Sequence changes in a nanobody modelled against a Streptomyces BsuPI domain protein

Target sequence: MKLSLRSVRNNYSPGQTPAFELTARNTSKSDCEIDLGPKRAVLTITPAEGDDAYWSSDDCVEGAGSLRYRVAAGSGITYTVKWDRGPSAPECGTPPAGSAKAGTYLVEAKAAGFEKVRTSFVLKSD

Starting nanobody sequence: EVQLVESGGGLVQPGGSLTLSCAASGSVSSNEIMAWYRQAPGKKRELVAGIYGSRYMVYADSVKGRFTISRDNAKNSVYLQMNSLRAEDTAVYYCAVLDDFVPDNEHWGQGTLVTVSS

This is the structural model for those sequences.
Amino acid sequence: MKLSLRSVRNNYSPGQTPAFELTARNTSKSDCEIDLGPKRAVLTITPAEGDDAYWSSDDCVEGAGSLRYRVAAGSGITYTVKWDRGPSAPECGTPPAGSAKAGTYLVEAKAAGFEKVRTSFVLKSD
Amino acid sequence: EVQLVESGGGLVQPGGSLTLSCAASGSVSSNEIMAWYRQAPGKKRELVAGIYGSRYMVYADSVKGRFTISRDNAKNSVYLQMNSLRAEDTAVYYCAVLDDFVPDNEHWGQGTLVTVSS
């Protein structure tokens, strides 16, 4: 299994909803199982100038946090996640008010058994 | 208990479009996945697309960019917009309600046939 991450757009105008695609490709000759649920394939969004995540997919999960999928040999699957530009807080805590400011951000995906994958994107001011 | 009714299948030429619909007659939680699978003759049933909540969508590599899944929770329905259809998309398409995408599903529809042929 090979994992890759991309931002649907490199730049987002204020009215555009950021979206990220996590693609799993099964390059083997047998079926593989992967879990791309928000607690298993954790996405984090961090301002490029900071060390702290602004948003994390595992901070306030709807449901079980696990979304298992069987990927047939030679096939792939793409998992798309939309982000509302809002911050998150652990364990469904109350996040800070406001939404993400214009600037450059990193989105990273961390899943057990895979190397971390990351890419960047820009929120435009206007 | 959930009952699923698919519609929208038919014969279409390559490059054409179809919209599949699936209506659920029971309660489907927003924490449940609604999905489309397909099975071509002599092949295993495979995931086509799934939707979980309002912001998590999954697409098989073979249909990404051509098919779009959407959900109307008020109508308890899921839709599959299929564009740029190819002969290899010919299959029986099944609607499902799932806890996850591993095939131990609880509820399937009867299927709707899509034939892509010139």

The target came from an intracellular proteinase inhibitor BsuPI domain-containing protein of Streptomyces. Its site comprised a strand from Ile77 to Lys82, a loop-and-strand stretch from Val61 to Arg70, and neighbours such as Glu33 and Pro38. The nanobody's CDR2 loop paired backbone to backbone with the first strand, CDR3 lay against target Arg68 and Tyr69, and side chains from CDR1 and CDR2 met at target Leu67. Residues were numbered sequentially along each chain.

All structures, and all effects on binding, were computed rather than measured. Each mutant was built from and compared with the parent sequence, meaning the best design up to that point.

The Tyr56→Trp mutant was predicted to bind about as well as the parent sequence. In CDR2, tyrosine had rested on target Tyr79 and Val81, whereas the larger indole kept Val81 and reached Gly37, Pro38, Ser57 and Leu67. The wider coverage brought no evident benefit, and Tyr56 was retained.

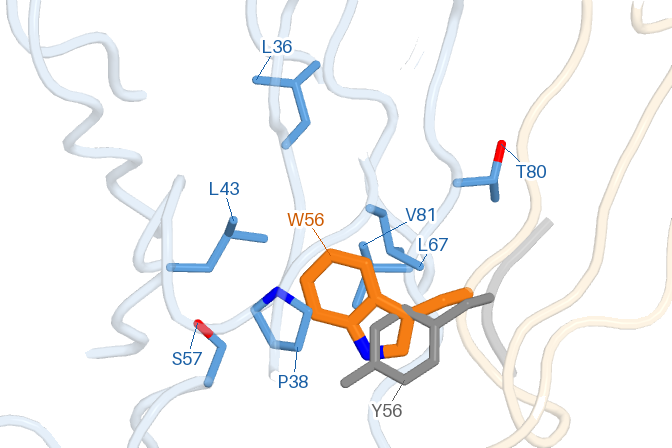
Tyr56→Trp near target Pro38, Leu67 and Val81, with the old side chain gray, the new one orange and target residues blue. These views use one predicted model apiece and draw its polar contacts as dashes; the description keeps to bonds found in a majority of the models.

Together, Asn31→Ser, Arg55→Gln and Asn105→Ala raised predicted affinity. Residue 31 in CDR1 shifted from target Gly63 to Glu62, and residue 105 in CDR3 had no stable contact in either form. Gln55 kept the backbone hydrogen bond to target Lys82 while removing a positive charge beside that lysine, which may have eased repulsion. The contributions were not separated, and all three changes were carried forward.

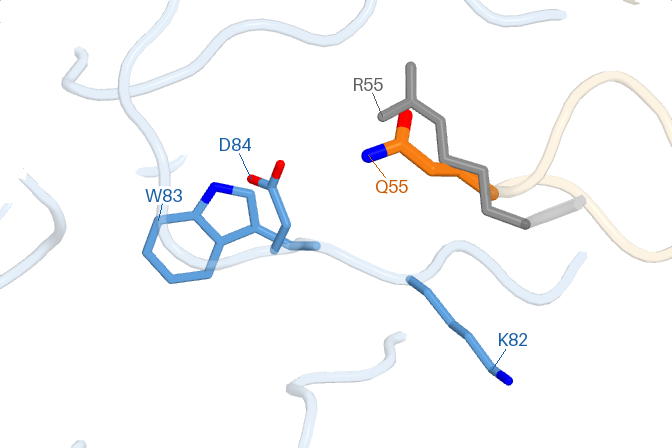
Arg55→Gln beside target Lys82, Trp83 and Asp84.

Modelling placed Tyr52→Ile far below the parent sequence. This CDR2 ring had lain against target Pro38 and Leu67, and the mutant yielded no reliable bound structure. A shorter, branched side chain probably could not span those residues as the flat ring had.

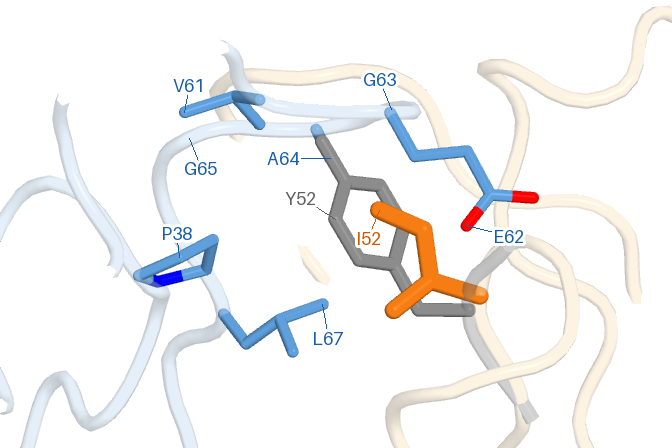
Tyr52→Ile among target Pro38, Glu62 and Leu67.

The mutant carrying Gln55→Gly, Asp100→Gly and Phe101→Tyr was a far worse predicted binder than the parent sequence. In CDR3, Asp100 had formed a salt bridge with target Arg68 and a hydrogen bond to Ser66, while Phe101 had contacted target Leu67, Arg68 and Tyr69. The mutant could not be placed with confidence. Lost charge pairing and the flexibility of the new glycines were plausible causes.

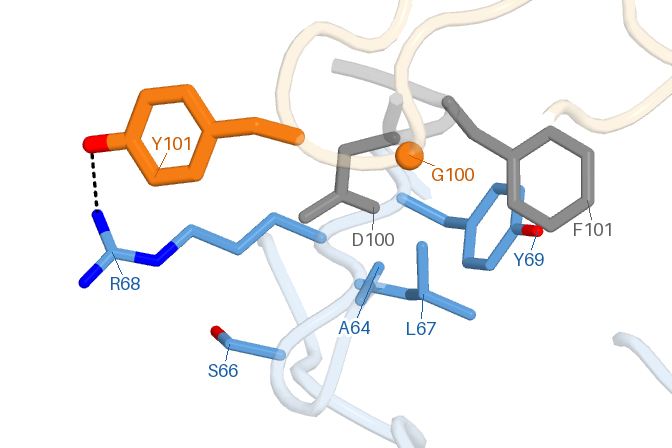
Asp100→Gly and Phe101→Tyr beside target Ser66, Leu67, Arg68 and Tyr69.

Combining Gln55→Tyr, Tyr56→Leu, Tyr59→Leu and Asp100→Leu severely reduced computed affinity, and no dependable complex emerged. Binder residues 55 and 59 had made backbone hydrogen bonds to target Lys82 and Thr78, which other side chains could in principle preserve. Suspicion therefore fell more on losing the ring against target Pro38, Leu67 and Val81, or the acid beside Arg68, although neither was isolated.

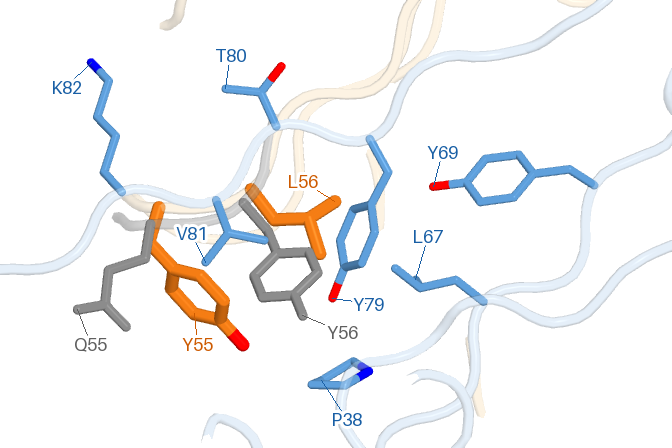
Tyr56→Leu and Gln55→Tyr near target Pro38, Leu67, Val81 and Lys82.

With Ile33→Val, Tyr52→Arg and Tyr59→Asp, the design ranked far below the parent sequence in predicted binding, and its position on the target was unresolved. Binder Ile33 and Tyr52 had shared target Leu67, and Tyr59 had paired with the backbone of target Thr78. Shortening one partner of that leucine and charging the other may have disrupted a hydrophobic cluster.

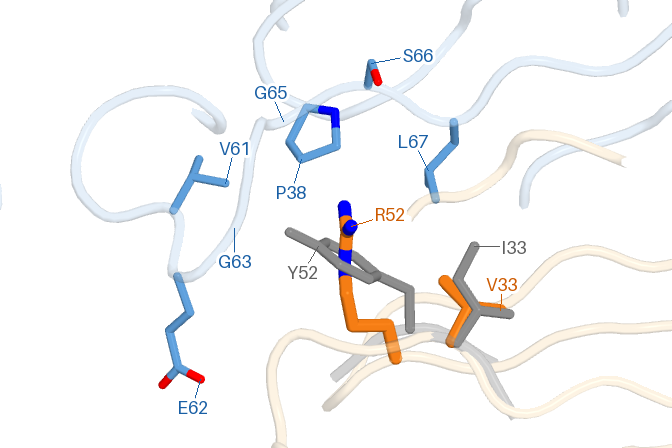
Tyr52→Arg and Ile33→Val, laid onto the parent's pose, near target Pro38, Glu62 and Leu67.

The Tyr52→Asp, Tyr56→Asp, Val58→Asp and Val102→Tyr mutant was expected to bind far more weakly than the parent sequence. The replaced CDR2 side chains had covered target Pro38, Leu67, Ile77, Tyr79 and Val81, and binder Val102 had lain on target Arg68 and Tyr69. No credible binding mode was found, consistent with the cost of burying carboxylates against a largely nonpolar surface.

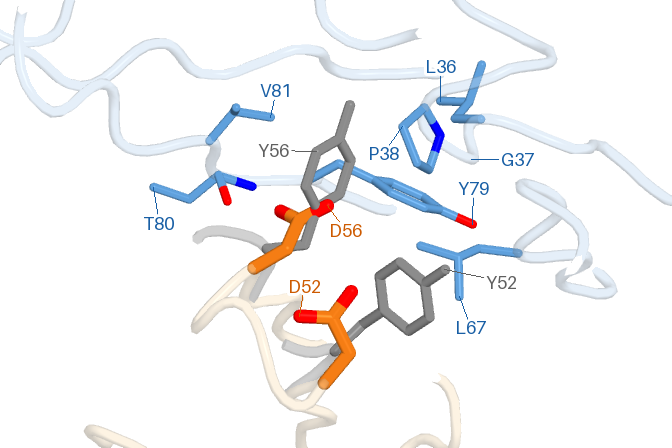
Tyr56→Asp and Tyr52→Asp, laid onto the parent's pose, near target Pro38, Leu67 and Val81.

On its own, Phe101→Tyr lowered predicted affinity. Phenylalanine had nestled against target Leu67, Arg68 and Tyr69, but tyrosine only grazed Arg68, and neighbouring binder Asp100 lost its contacts with target Ser66 and Leu67. The added hydroxyl appeared to be poorly accommodated in this version of CDR3.

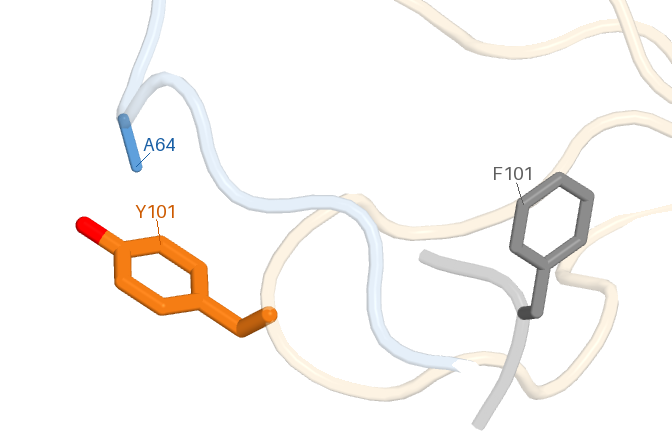
Phe101→Tyr near target Ala64, with the old binder laid onto the new pose.

The calculations put Val58→Ser far below the parent sequence, with no trustworthy bound arrangement. Valine had sat on target Ile77 and Tyr79, within the CDR2 segment that paired with the target strand. A small polar serine probably deprived that pairing of hydrophobic support.

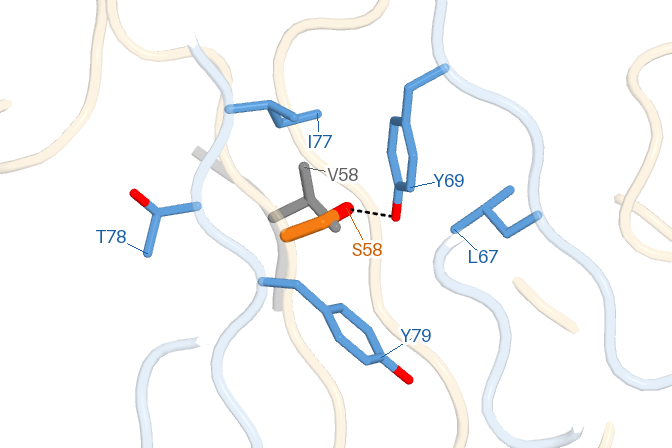
Val58→Ser facing target Tyr69, Ile77 and Tyr79.

The mutant combining Glu32→Lys, Ser54→Gly, Phe101→Tyr and Val102→Ile was a better predicted binder than the parent sequence. Binder residues 32 and 54 had no lasting target contact before or after. Ile102 kept valine's packing against target Arg68 and Tyr69 and extended it to Glu33 and Arg70, a possible source of the gain. Binder Tyr101 now held the same contacts as phenylalanine had, suggesting that its effect depended on the surrounding sequence. All four changes were carried forward.

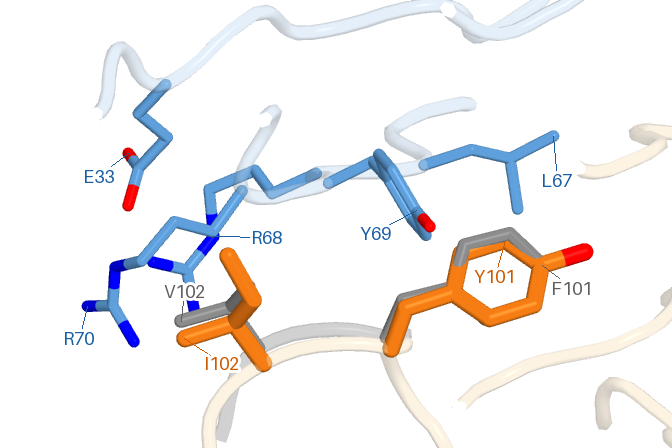
Val102→Ile and Phe101→Tyr against target Glu33, Leu67, Arg68, Tyr69 and Arg70.

The Tyr56→His change weakened modelled binding. Histidine stayed against target Tyr79 and Val81 and added a hydrogen bond to Tyr79, but both it and binder Tyr52 lost contact with target Pro38. Since tryptophan had been tolerated, the position seemed to need a ring large enough to reach that proline more than it needed a polar bond.

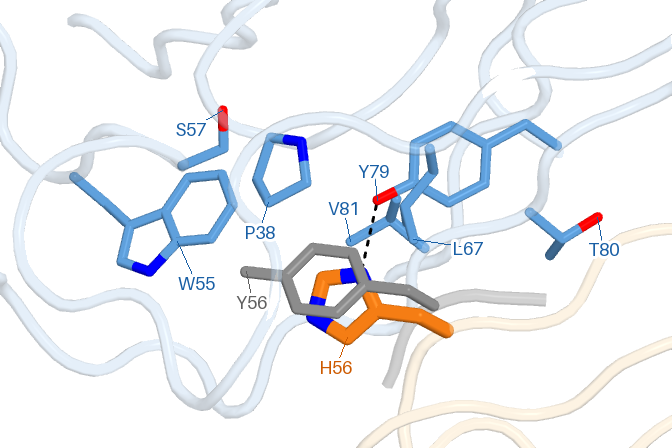
Tyr56→His among target Pro38, Tyr79 and Val81.

Computation ranked Pro103→Glu above the parent sequence. This CDR3 proline had made only marginal contact with target Arg68, whereas glutamate formed a salt bridge with it. Binder Tyr101 also gained a backbone hydrogen bond to that arginine and contact with target Tyr79, although binder Tyr59 lost its bond to target Thr78. Charge pairing, perhaps helped by a less constrained backbone, was the likely explanation. Glu103 was carried forward.

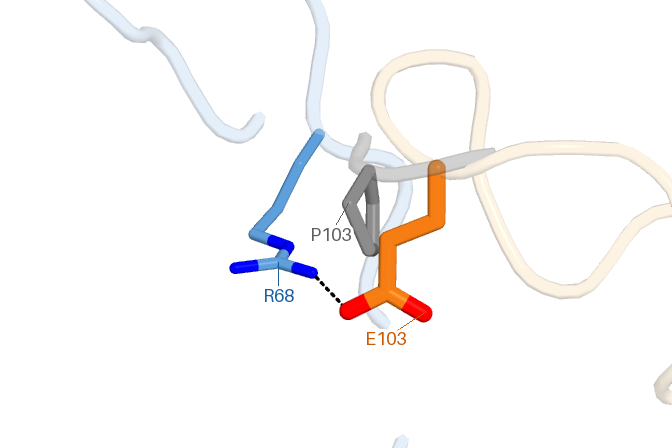
Pro103→Glu beside target Arg68.

The Ser31→Asn, Ile102→Val and Glu103→Pro mutant, which restored three starting residues, was predicted to bind less well than the parent sequence. Residue 31 still touched target Glu62, but valine no longer reached target Glu33 or Arg70, and proline gave up the salt bridge to Arg68. This agreed with the earlier gains without separating their causes.

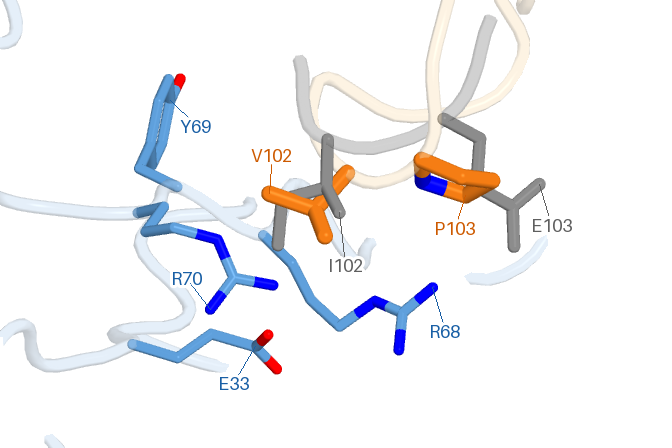
Ile102→Val and Glu103→Pro near target Glu33, Arg68, Tyr69 and Arg70.

The Tyr52→Leu change reduced computed affinity. Leucine preserved the contact with target Leu67 but lost Pro38 and the hydrogen bond to the backbone of Glu62. Taken with the isoleucine mutant, this suggested that hydrophobicity alone was insufficient, and that the reach of tyrosine, and possibly its hydroxyl, mattered.

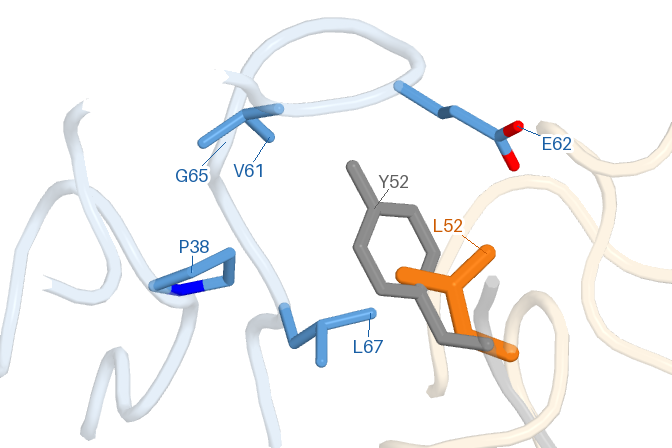
Tyr52→Leu among target Pro38, Glu62 and Leu67.

Modelling of Gln55→Ile, Tyr56→Gly, Ile102→Leu and Glu103→Asp placed the mutant far below the parent sequence. The conservative CDR3 changes preserved the packing at position 102 and the salt bridge to target Arg68. In CDR2, however, Ile55 lost the backbone bond to target Lys82, and Gly56 gave up the contacts with target Pro38, Leu67 and Val81. The damage therefore probably arose in CDR2.

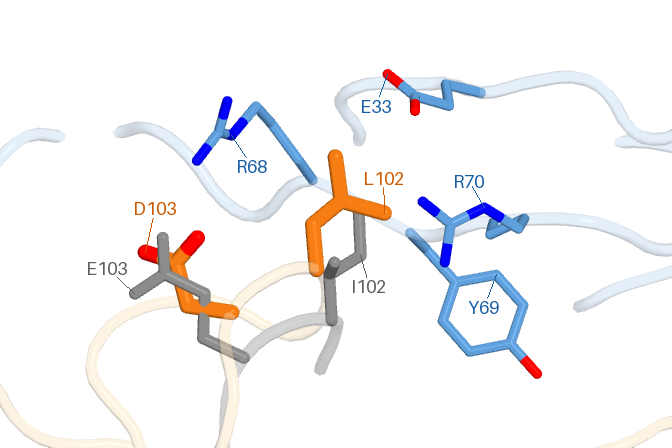
Ile102→Leu and Glu103→Asp beside target Glu33, Arg68, Tyr69 and Arg70.

The mutant with Tyr52→Phe, Tyr56→Ile and Asp99→Asn was a much poorer predicted binder than the parent sequence and gave no convincing complex. Phenylalanine lacked the hydroxyl that had presumably bonded to the backbone of target Glu62, and isoleucine replaced the ring lying on target Pro38, Leu67 and Val81. Binder Asp99 had only brushed target Ser66, although it might have helped shape CDR3. Any of the three could have contributed.

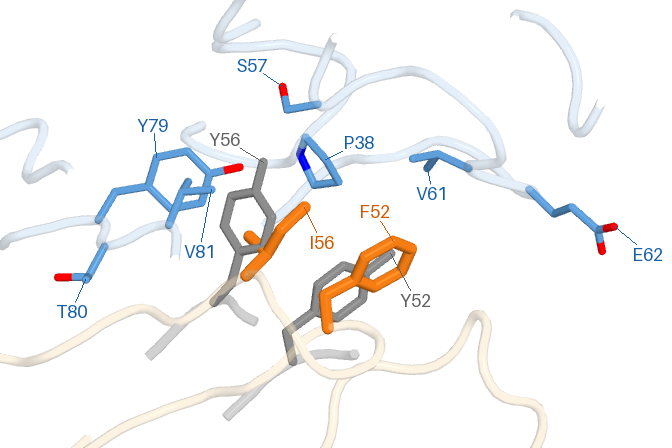
Tyr56→Ile and Tyr52→Phe near target Pro38, Glu62 and Val81.

By itself, Ile33→Val sharply reduced predicted affinity. With one methylene group fewer, this CDR1 side chain scarcely reached target Leu67, on which isoleucine had rested. Binder Tyr101 also lost its backbone bond to target Arg68 and its contact with Tyr69. A close fit at position 33 thus seemed to help seat CDR3 as well.

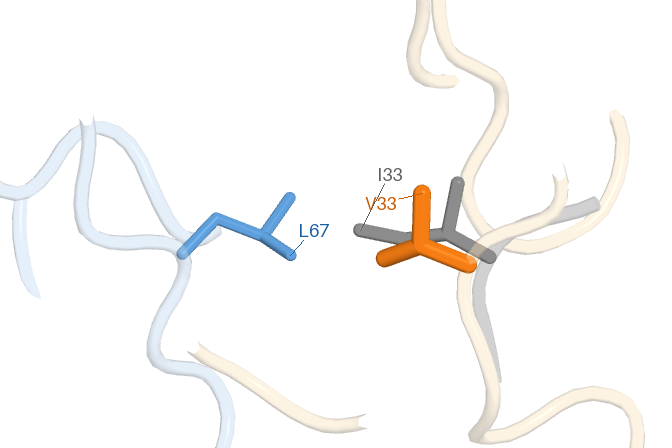
Ile33→Val beside target Leu67.

The combination of Gln55→Trp, Tyr56→Asp, Met57→Asn and Ile102→Trp was computed to fall far below the parent sequence. Trp55 touched target Thr17 and Lys82 but lacked the former backbone bond. Asp56 hydrogen-bonded to target Tyr79 while abandoning Pro38, Leu67 and Val81, and binder Asn57 kept the backbone bond to target Thr80 without methionine's packing on Thr80 and Lys82. Binder Trp102 engaged only target Arg68. The new contacts apparently did not repay the lost nonpolar packing.

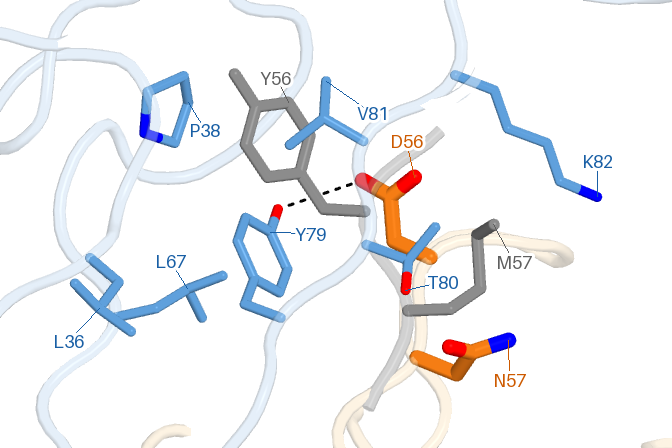
Tyr56→Asp and Met57→Asn near target Pro38, Tyr79, Thr80, Val81 and Lys82.

The best design overall was the one produced by Pro103→Glu, which also carried Asn31→Ser, Glu32→Lys, Ser54→Gly, Arg55→Gln, Phe101→Tyr, Val102→Ile and Asn105→Ala. It was predicted to bind far better than the starting nanobody, and its interface was modelled with moderate confidence.

Final nanobody sequence: EVQLVESGGGLVQPGGSLTLSCAASGSVSSSKIMAWYRQAPGKKRELVAGIYGGQYMVYADSVKGRFTISRDNAKNSVYLQMNSLRAEDTAVYYCAVLDDYIEDAEHWGQGTLVTVSS

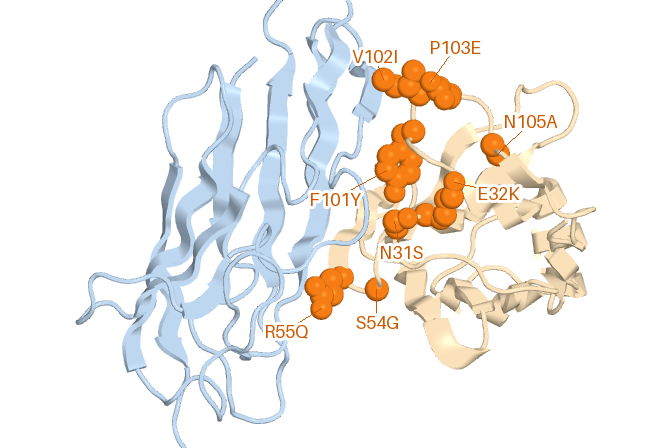
The whole final complex, with the target pale blue, the binder pale orange and side chains that differ from the start as orange spheres.

The predictions favored a binder whose CDR2 backbone paired with target Thr80 and Lys82 while well-fitted side chains covered the adjacent nonpolar surface. That meant isoleucine at position 33 against target Leu67, tyrosine at 52 spanning Pro38 and Leu67, tyrosine or tryptophan at 56 over Pro38 and Val81, and valine at 58 on Ile77. In CDR3, they favored acids at 100 and 103 around target Arg68, an aromatic ring at 101 against Tyr69, and isoleucine at 102 reaching Glu33 and Arg70. Support for the choices at 100 and 102, and for neutral glutamine at 55, came only from combined changes. The predictions argued most clearly against shrinking binder residues 33, 52, 56 or 58, even subtly, or replacing them with small polar or charged side chains, even where a new hydrogen bond formed in exchange.